# Antibody Fv variants against thioredoxin

The target was thioredoxin from unclassified Cyanobacteriota: MSQVIHVDESNFPSVVVESDIPVVLDFYAPWCGPCRRLAPELDKLAVEFAGSVKIVKVNVDENSKLADAYQVRGLPTILFMKDGEVVDQHAGLLSLAQLRSYVLRLQ

The starting Fv, numbered sequentially along each chain, was: VH: QVQLVQSGSEVKKPGASVTVSCKASGYTSSYVRIHWVRQAPGQGLEWIGWIIPIIGFTNYGQKFEDRVSMTRETSISTAYMELRSLRSDDTAVYYCLTTKTSRGRTLYYWGQGTLVTVSS VL: DIQMTQSPSTLSASVGDRVTITCRASQTVYNYLAWYQQKPGKAPNILIYKASNLYNGVPARFSGGGSGTEFTLTISGLQPDDFATYYCQQLYGGSSTFGQGTKVEIK

Computed backbone of the complex, before any changes:
């Protein structure tokens, strides 16, 4: 069972911006090699932090206005969000250990 | 605690435009999403659109898409709704509504309402 | 657009009654549903958010239930102050639509 949540421009506000818990937001594209390598690590993170953090993905090919609004320039771009605000970010691949470290600081 | 204060009532002629403001009162300046909603006399609530002020992202009801603009001025914690090409059936009380603040509080606050009367 | 159908349109009841108002969505809104109370000449007030959470300061006789496409607002032991109009609103996707309202009147 996948715990990673996929959003588009229509449900992004309710699922991400208005989330009651912190959000890890991954901007990706299917053609992006590093994004594909990141995906299984996000799946693991989602299971590990179920109920305390949402792991969310946005396909930039289908949601270019949302990617532009957050000034996404390269893929993957990972935003660490709390209370509707970006508190940290990373462009590029992260290991599970690095992801875990970011999430713990978000708590 | 955030409170929403709206601009005063307006009387307009058909074809004119109106802008209603909605200012956050209190210590928190950012809204995570502001909805605009109206209620014609004796009628139910009608959703017009929303804006996410921090990034300026908007979504409008199909009925209003060609006539409405939602903007904000984050430095003064104020959201704006402009409705153009007014008709008599635009007569209504216009409300702003926030569902959550950027400080993680869950708030469902309504502004006090702004009566817009459109009469020939 | 997600359509919200609220029933009944009008409900006659006596003080002390248990009343139930139903809201149906044309597609899942998960738990992104709010209930409001409105009295004539006043802005609506929140009662229930996220389908079942009682907003702070709202009397315990109000409760919300359901998820997905079917939701209920229940008032256990109706009080004189509860004669008002009630609205549901979905907050999940796109247009954040309201039900058409339920007026609760003295029998």
């Amino acid at each position: 069972m996948s715990q990673v949540i996929h959003v588009d421009e229509s449900n992004f506000p309710s699922v991400v911006v208005e989330s009651d818990i912190p959000v890890v937001l991954d901007f990706y594209a299917p053609w992006c090699g590093p994004c594909r390598r990141l995906a299984p690590e996000l799946d693991k993170l989602a299971v590990e932090f179920a109920g305390s953090v949402k792991i969310v993905k946005v396909n930039v090919d289908e949601n270019s206005k949302l990617a532009d609004a957050y000034q996404v320039r390269g893929l993957p771009t990972i935003l660490f969000m709390k209370d509707g605000e970006v508190v940290d970010q990373h462009a590029g691949l992260l290991s599970l250990a690095q992801l875990r470290s970011y999430v713990l600081r978000l708590q | 605690q955030v409170q929403l204060v709206q601009s005063g009532s307006e009387v307009k002629k058909p074809g004119a435009s109106v802008t209603v403001s909605c200012k956050a009162s209190g210590y928190t300046s950012s809204y995570v999403r502001i909805h605009w909603v109206r209620q014609a006399p004796g009628q139910g609530l009608e959703w017009i659109g929303w804006i996410i002020p921090i990034i300026g992202f908007t979504n409008y009801g199909q009925k209003f898409e060609d006539r409405v603009s939602m903007t904000r001025e984050t430095s003064i914690s104020t959201a704006y709704m402009e409705l153009r090409s007014l008709r008599s059936d635009d007569t209504a009380v216009y409300y702003c509504l926030t569902t959550k603040t950027s400080r993680g509080r869950t708030l469902y606050y309504w502004g006090q309402g702004t009566l817009v009367t459109v009469s020939s | 657009d997600i359509q919200m159908t609220q029933s009944p349109s009008t409900l006659s009841a006596s003080v002390g009654d248990r009343v139930t108002i139903t809201c149906r969505a044309s597609q899942t809104v998960y738990n992104y549903l709010a209930w409001y109370q409105q009295k004539p000449g006043k802005a609506p007030n929140i009662l229930i958010y996220k389908a079942s959470n009682l907003y702070n300061g709202v009397p315990a006789r109000f409760s919300g239930g359901g998820s997905g496409t079917e939701f209920t607002l229940t008032i256990s032991g109706l009080q004189p102050d509860d004669f008002a109009t009630y609205y549901c609103q979905q907050l999940y996707g796109g247009s954040s639509t309201f039900g058409q309202g339920t007026k609760v009147e003295i029998k």

All structures and binding effects described here came from computational prediction, not laboratory measurement.

## Heavy-chain F57L + T101I

Heavy-chain F57, in CDR-H2, rested against target E9 and K65, while T101, in CDR-H3, had no lasting contact. The model said F57L + T101I strengthened the interface, and this mutant became the baseline. L57 kept only E9, but I101 reached target E18 and D83, and the light chain gained hydrogen bonds to target S14, E18 and K54. The larger nonpolar side chain at 101 may have filled a gap, though neither swap was tested alone.

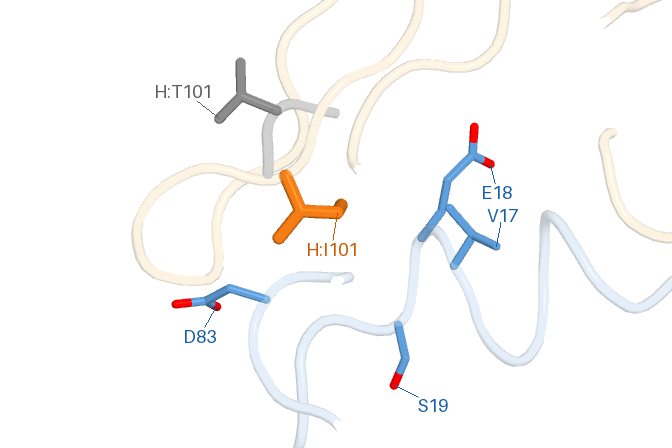
Heavy-chain T101I beside target V17, E18, S19 and D83, with the old side chain gray, the new one orange and the target's residues blue. In every panel, a dashed line is a polar contact in that particular model; the text goes by what most predictions agree on, which may be fewer bonds.

## Light-chain G93V

Light-chain G93, in CDR-L3, only grazed target S10. With G93V introduced, binding was predicted to weaken. Valine met target N11, but the backbone hydrogen bond from light-chain L91 to target S14 disappeared. A branched residue may have suited this loop less well than flexible glycine.

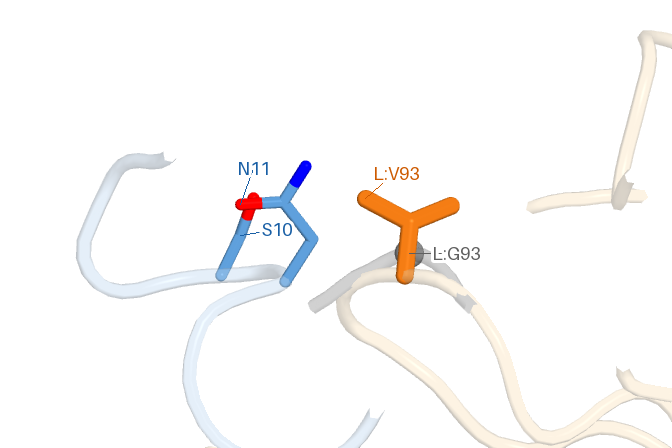
Light-chain G93V with target S10 and N11.

## Heavy-chain S102R + light-chain G93V

Heavy-chain S102, in CDR-H3, had no regular partner, and light-chain G93 brushed target S10. Predicted binding under S102R + G93V was severely impaired. V93 lay against target S10 and N11, R102 found nothing to hold, and heavy-chain T99 lost its hydrogen bond to target E18. Since G93V alone had cost less, arginine probably added harm, perhaps by disturbing CDR-H3.

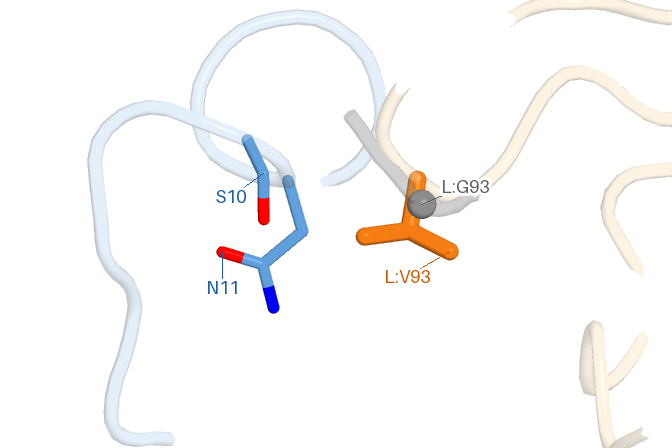
Light-chain G93V near target S10 and N11.

## Heavy-chain I52V + light-chain Y92I

Heavy-chain I52, in CDR-H2, sat on target P13. Light-chain Y92, in CDR-L3, contacted target N11 and V15, with hydrogen bonds to N11 and, through the backbone, S14. The model said I52V + Y92I weakened the interface. V52 touched target V17 instead, while I92 only skimmed the surface. Losing tyrosine's reach and hydrogen bonds was a plausible cause, although I52V could have contributed.

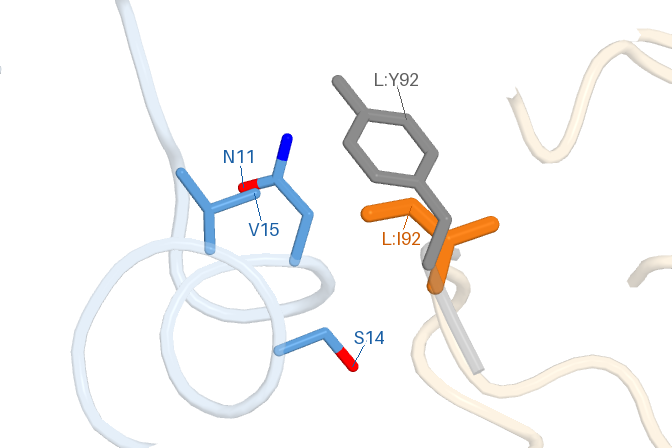
Light-chain Y92I with target N11, S14 and V15.

## Heavy-chain R33L + light-chain G93V

Heavy-chain R33, in CDR-H1, lay along target P13 and E18 and formed a salt bridge with E18; light-chain G93 grazed target S10. With R33L + G93V in place, binding was expected to weaken. The Fv settled in a different position, with V93 against S10. L33 still touched P13 and E18 but could not pair with the charge, a likely cost alongside that of G93V.

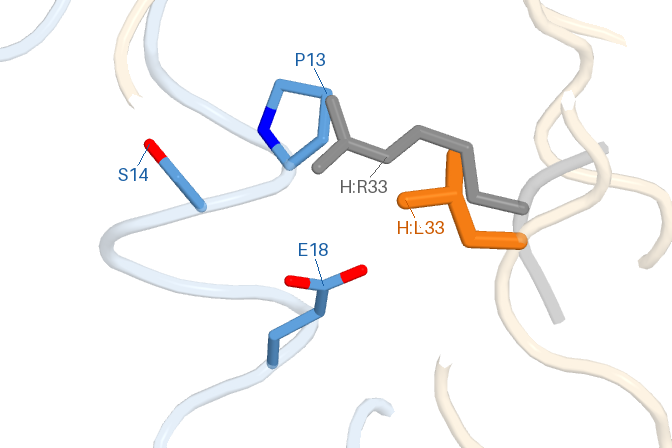
Heavy-chain R33L with target P13, S14 and E18.

## Heavy-chain I55V + I101H

Heavy-chain I55, in CDR-H2, covered helical target residues A69 and Y70, and I101 leaned on target E18 and D83. Computed binding under I55V + I101H was impaired. The shorter V55 kept only Y70, and H101 made just glancing contact with target E18 and S19. Both sites apparently fitted less closely, so the loss could not be assigned to either.

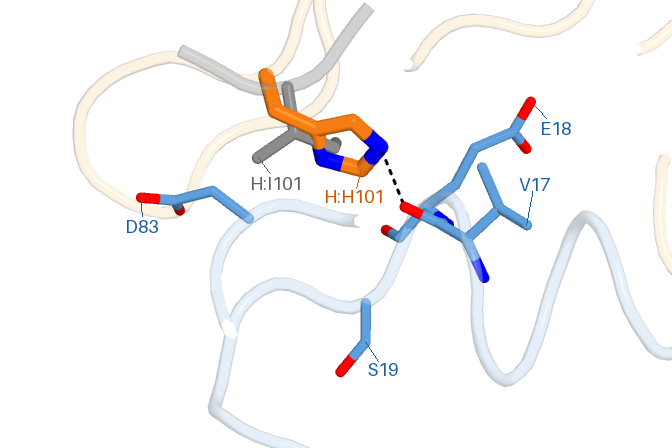
Heavy-chain I101H with target V17, E18, S19 and D83.

## Heavy-chain L57I + light-chain Y32H

Heavy-chain L57 touched target E9. Light-chain Y32, in CDR-L1, rested on target S14 and V15 and hydrogen-bonded to K54. The model said L57I + Y32H weakened the interface. I57 moved to target K65 and L66, while H32 retained only S14. Histidine was probably too short to replace tyrosine's hydroxyl, though the pair left the cause uncertain.

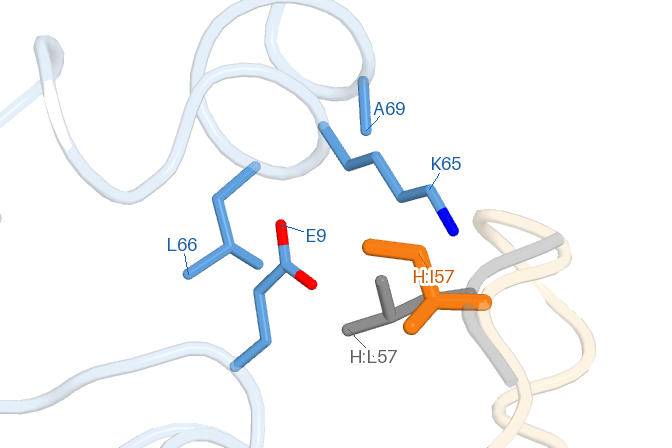
Heavy-chain L57I with target E9, K65, L66 and A69.

## Heavy-chain Y31N

Heavy-chain Y31, in CDR-H1, pressed against target G84 and E85. With Y31N introduced, binding was predicted to improve, and the swap joined the baseline. N31 only brushed target V17 and G84, so the contacts did not explain the gain. A small polar residue may simply have been easier to accommodate beside this acidic stretch.

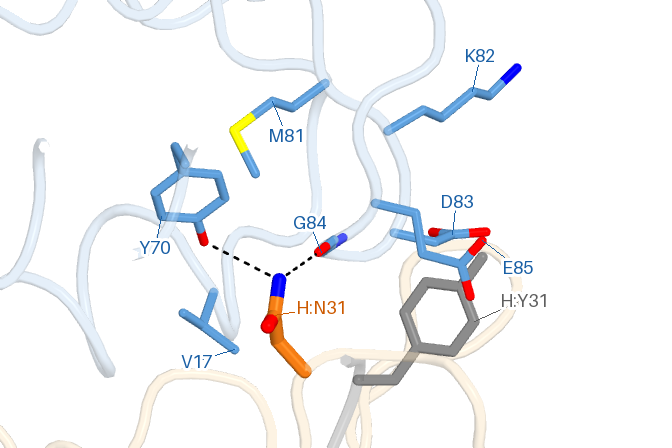
Heavy-chain Y31N with target V17, Y70, M81, K82, D83, G84 and E85.

## Heavy-chain N31S + R33L

Heavy-chain N31 lightly touched target V17 and G84, while R33 contacted target P13 and paired with E18. Modelled binding under N31S + R33L was badly impaired. S31 lost touch with the target, L33 contacted P13 and E18 without a salt bridge, and heavy-chain I101 came away from target E18 and S19. The missing charge was the likelier culprit, but serine's share was unknown.

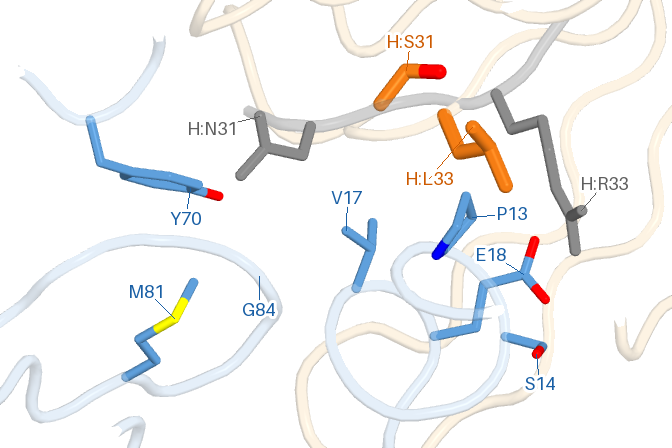
Heavy-chain N31S + R33L with target P13, S14, V17, E18, Y70, M81 and G84.

## Heavy-chain R33L + S102R

Heavy-chain R33 held target P13 and E18, and S102 now grazed target D83. The model said R33L + S102R greatly weakened the interface. L33 stayed against both residues, but the salt bridge went, and heavy-chain I101 again left target E18 and S19. R102 found no partner, so a positive charge placed there apparently could not substitute for R33.

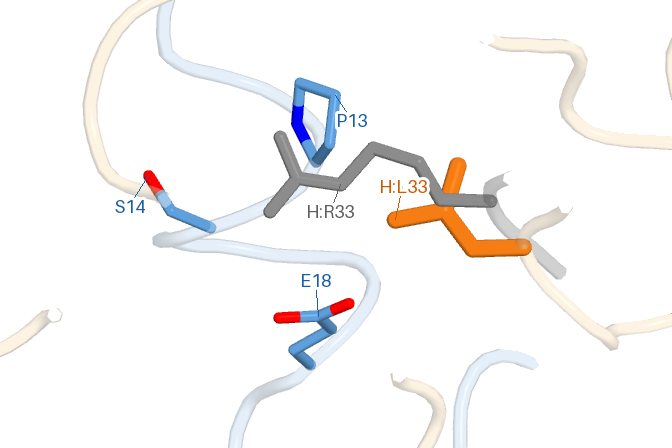
Heavy-chain R33L beside target P13, S14 and E18.

## Heavy-chain V32G + light-chain G93V

Heavy-chain V32, in CDR-H1, made no persistent contact, and light-chain G93 skimmed target S10. With V32G + G93V introduced, binding was expected to stay about the same, and the baseline stood. G32 lightly touched target V17 and E18, as V93 did S10 and N11, and light-chain G94 gained a backbone hydrogen bond to S10. Either V32G offset the valine's cost, or this baseline tolerated it better.

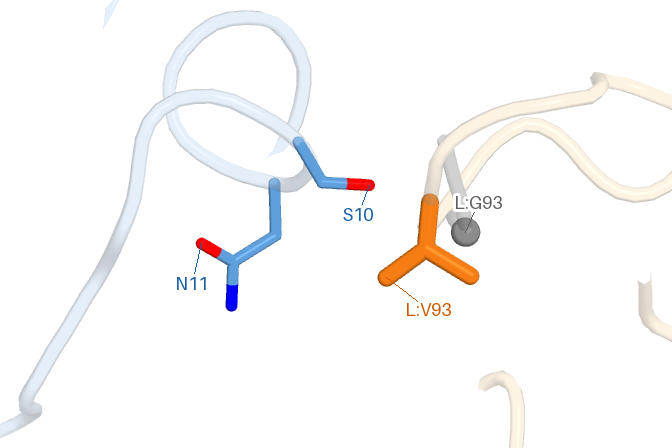
Light-chain G93V beside target S10 and N11.

## Heavy-chain R33L

Here the only swap was at heavy-chain R33, which touched target P13 and paired with E18. Predicted binding under R33L was sharply impaired. Leucine contacted both residues, but the salt bridge vanished, as did the backbone hydrogen bonds from heavy-chain R103 and G104 to target D83. This swap alone could account for the losses in the paired R33L mutants, presumably because nonpolar contact could not replace the charge pair.

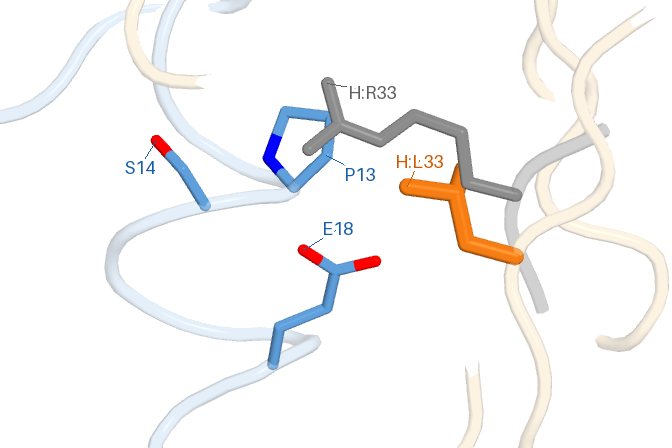
Heavy-chain R33L near target P13, S14 and E18.

## Heavy-chain V32G + T106L

Heavy-chain V32 had no stable partner, and T106, in CDR-H3, only grazed target E18. The model said V32G + T106L strengthened the interface, and both swaps entered the baseline. L106 settled against E18, G32 brushed target V17, and heavy-chain I52 gained contact with V17. Leucine may have covered the glutamate's aliphatic stem while glycine eased the fit, but neither was isolated.

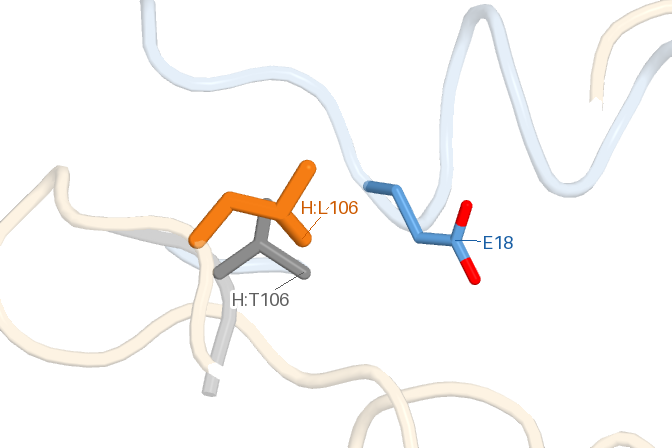
Heavy-chain T106L with target E18.

## Light-chain G94A

Light-chain G94, in CDR-L3, shared a main-chain hydrogen bond with target S10. With G94A introduced, binding was predicted to stay about the same, and glycine was kept. Alanine lay against S10 without that bond, and light-chain Y92 lost its backbone bond to target S14. The added contact may have balanced those losses.

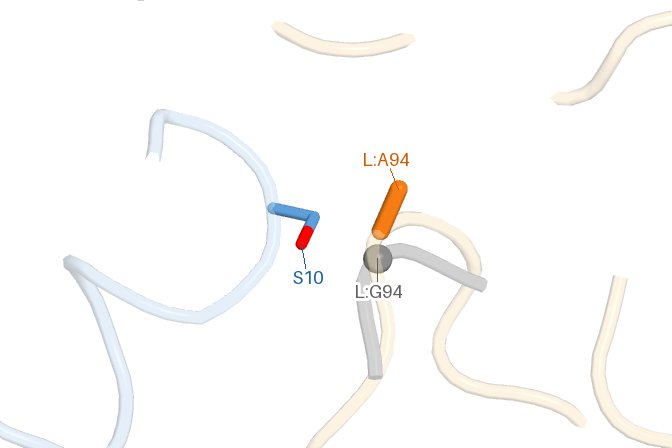
Light-chain G94A with target S10.

## Heavy-chain N59P + light-chain G94L

Heavy-chain N59, in CDR-H2, stood clear of the target, while light-chain G94 hydrogen-bonded to the backbone of target S10. Computed binding under N59P + G94L was impaired. L94 kept that bond and added contact with S10, and P59 remained unengaged. However, heavy-chain W50, I52 and I55 lost target P13, V17 and Y70, respectively. Proline may have distorted CDR-H2, though leucine's bulk could not be excluded.

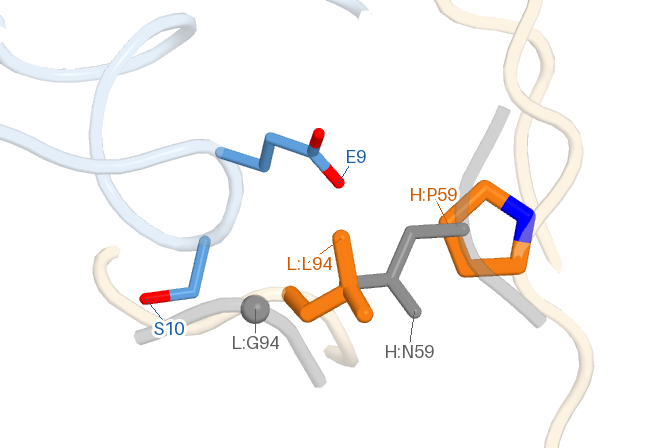
Heavy-chain N59P + light-chain G94L with target E9 and S10.

## The best design and what the target favored

The best design carried heavy-chain Y31N + V32G + F57L + T101I + T106L, with the light chain unchanged. It was predicted to bind far better than the starting Fv, through a confidently modelled interface.

Its sequence was: VH: QVQLVQSGSEVKKPGASVTVSCKASGYTSSNGRIHWVRQAPGQGLEWIGWIIPIIGLTNYGQKFEDRVSMTRETSISTAYMELRSLRSDDTAVYYCLTTKISRGRLLYYWGQGTLVTVSS VL: DIQMTQSPSTLSASVGDRVTITCRASQTVYNYLAWYQQKPGKAPNILIYKASNLYNGVPARFSGGGSGTEFTLTISGLQPDDFATYYCQQLYGGSSTFGQGTKVEIK

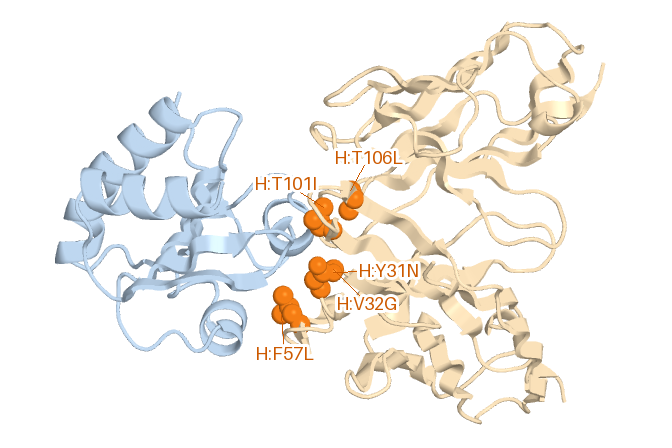
The whole final complex, with the target pale blue, the binder pale orange and the side chains that differ from the start as orange spheres.

The predictions favored an interface centred on target E18, with arginine at heavy-chain 33 supplying a salt bridge, T99 a hydrogen bond, and aliphatic I101 and L106 close contact. Large nonpolar side chains suited the nearby helices: heavy-chain W50 and I52 at target P13 and V17, I55 at A69 and Y70, and L57 at K65. Near target D83, the model preferred asparagine to tyrosine at heavy-chain 31; in the final complex it bonded to the D83 backbone, while the main chain of heavy-chain R103 and G104 also engaged that residue.

On the light chain, the predictions favored keeping Y32 and Y92 against target S14 and N11, K50 paired with target D20, and glycine at 93. Position 94 tolerated alanine.

The clearest thing to avoid was trading heavy-chain R33 for leucine. Arginine at heavy-chain 102 also looked unfavorable, as, less consistently, did valine at light-chain 93. Shortening heavy-chain I52 or I55, replacing the light-chain tyrosines, and introducing heavy-chain I57, P59 or H101 or light-chain L94 all accompanied weaker predicted binding, but only in pairs, so those cautions were less certain.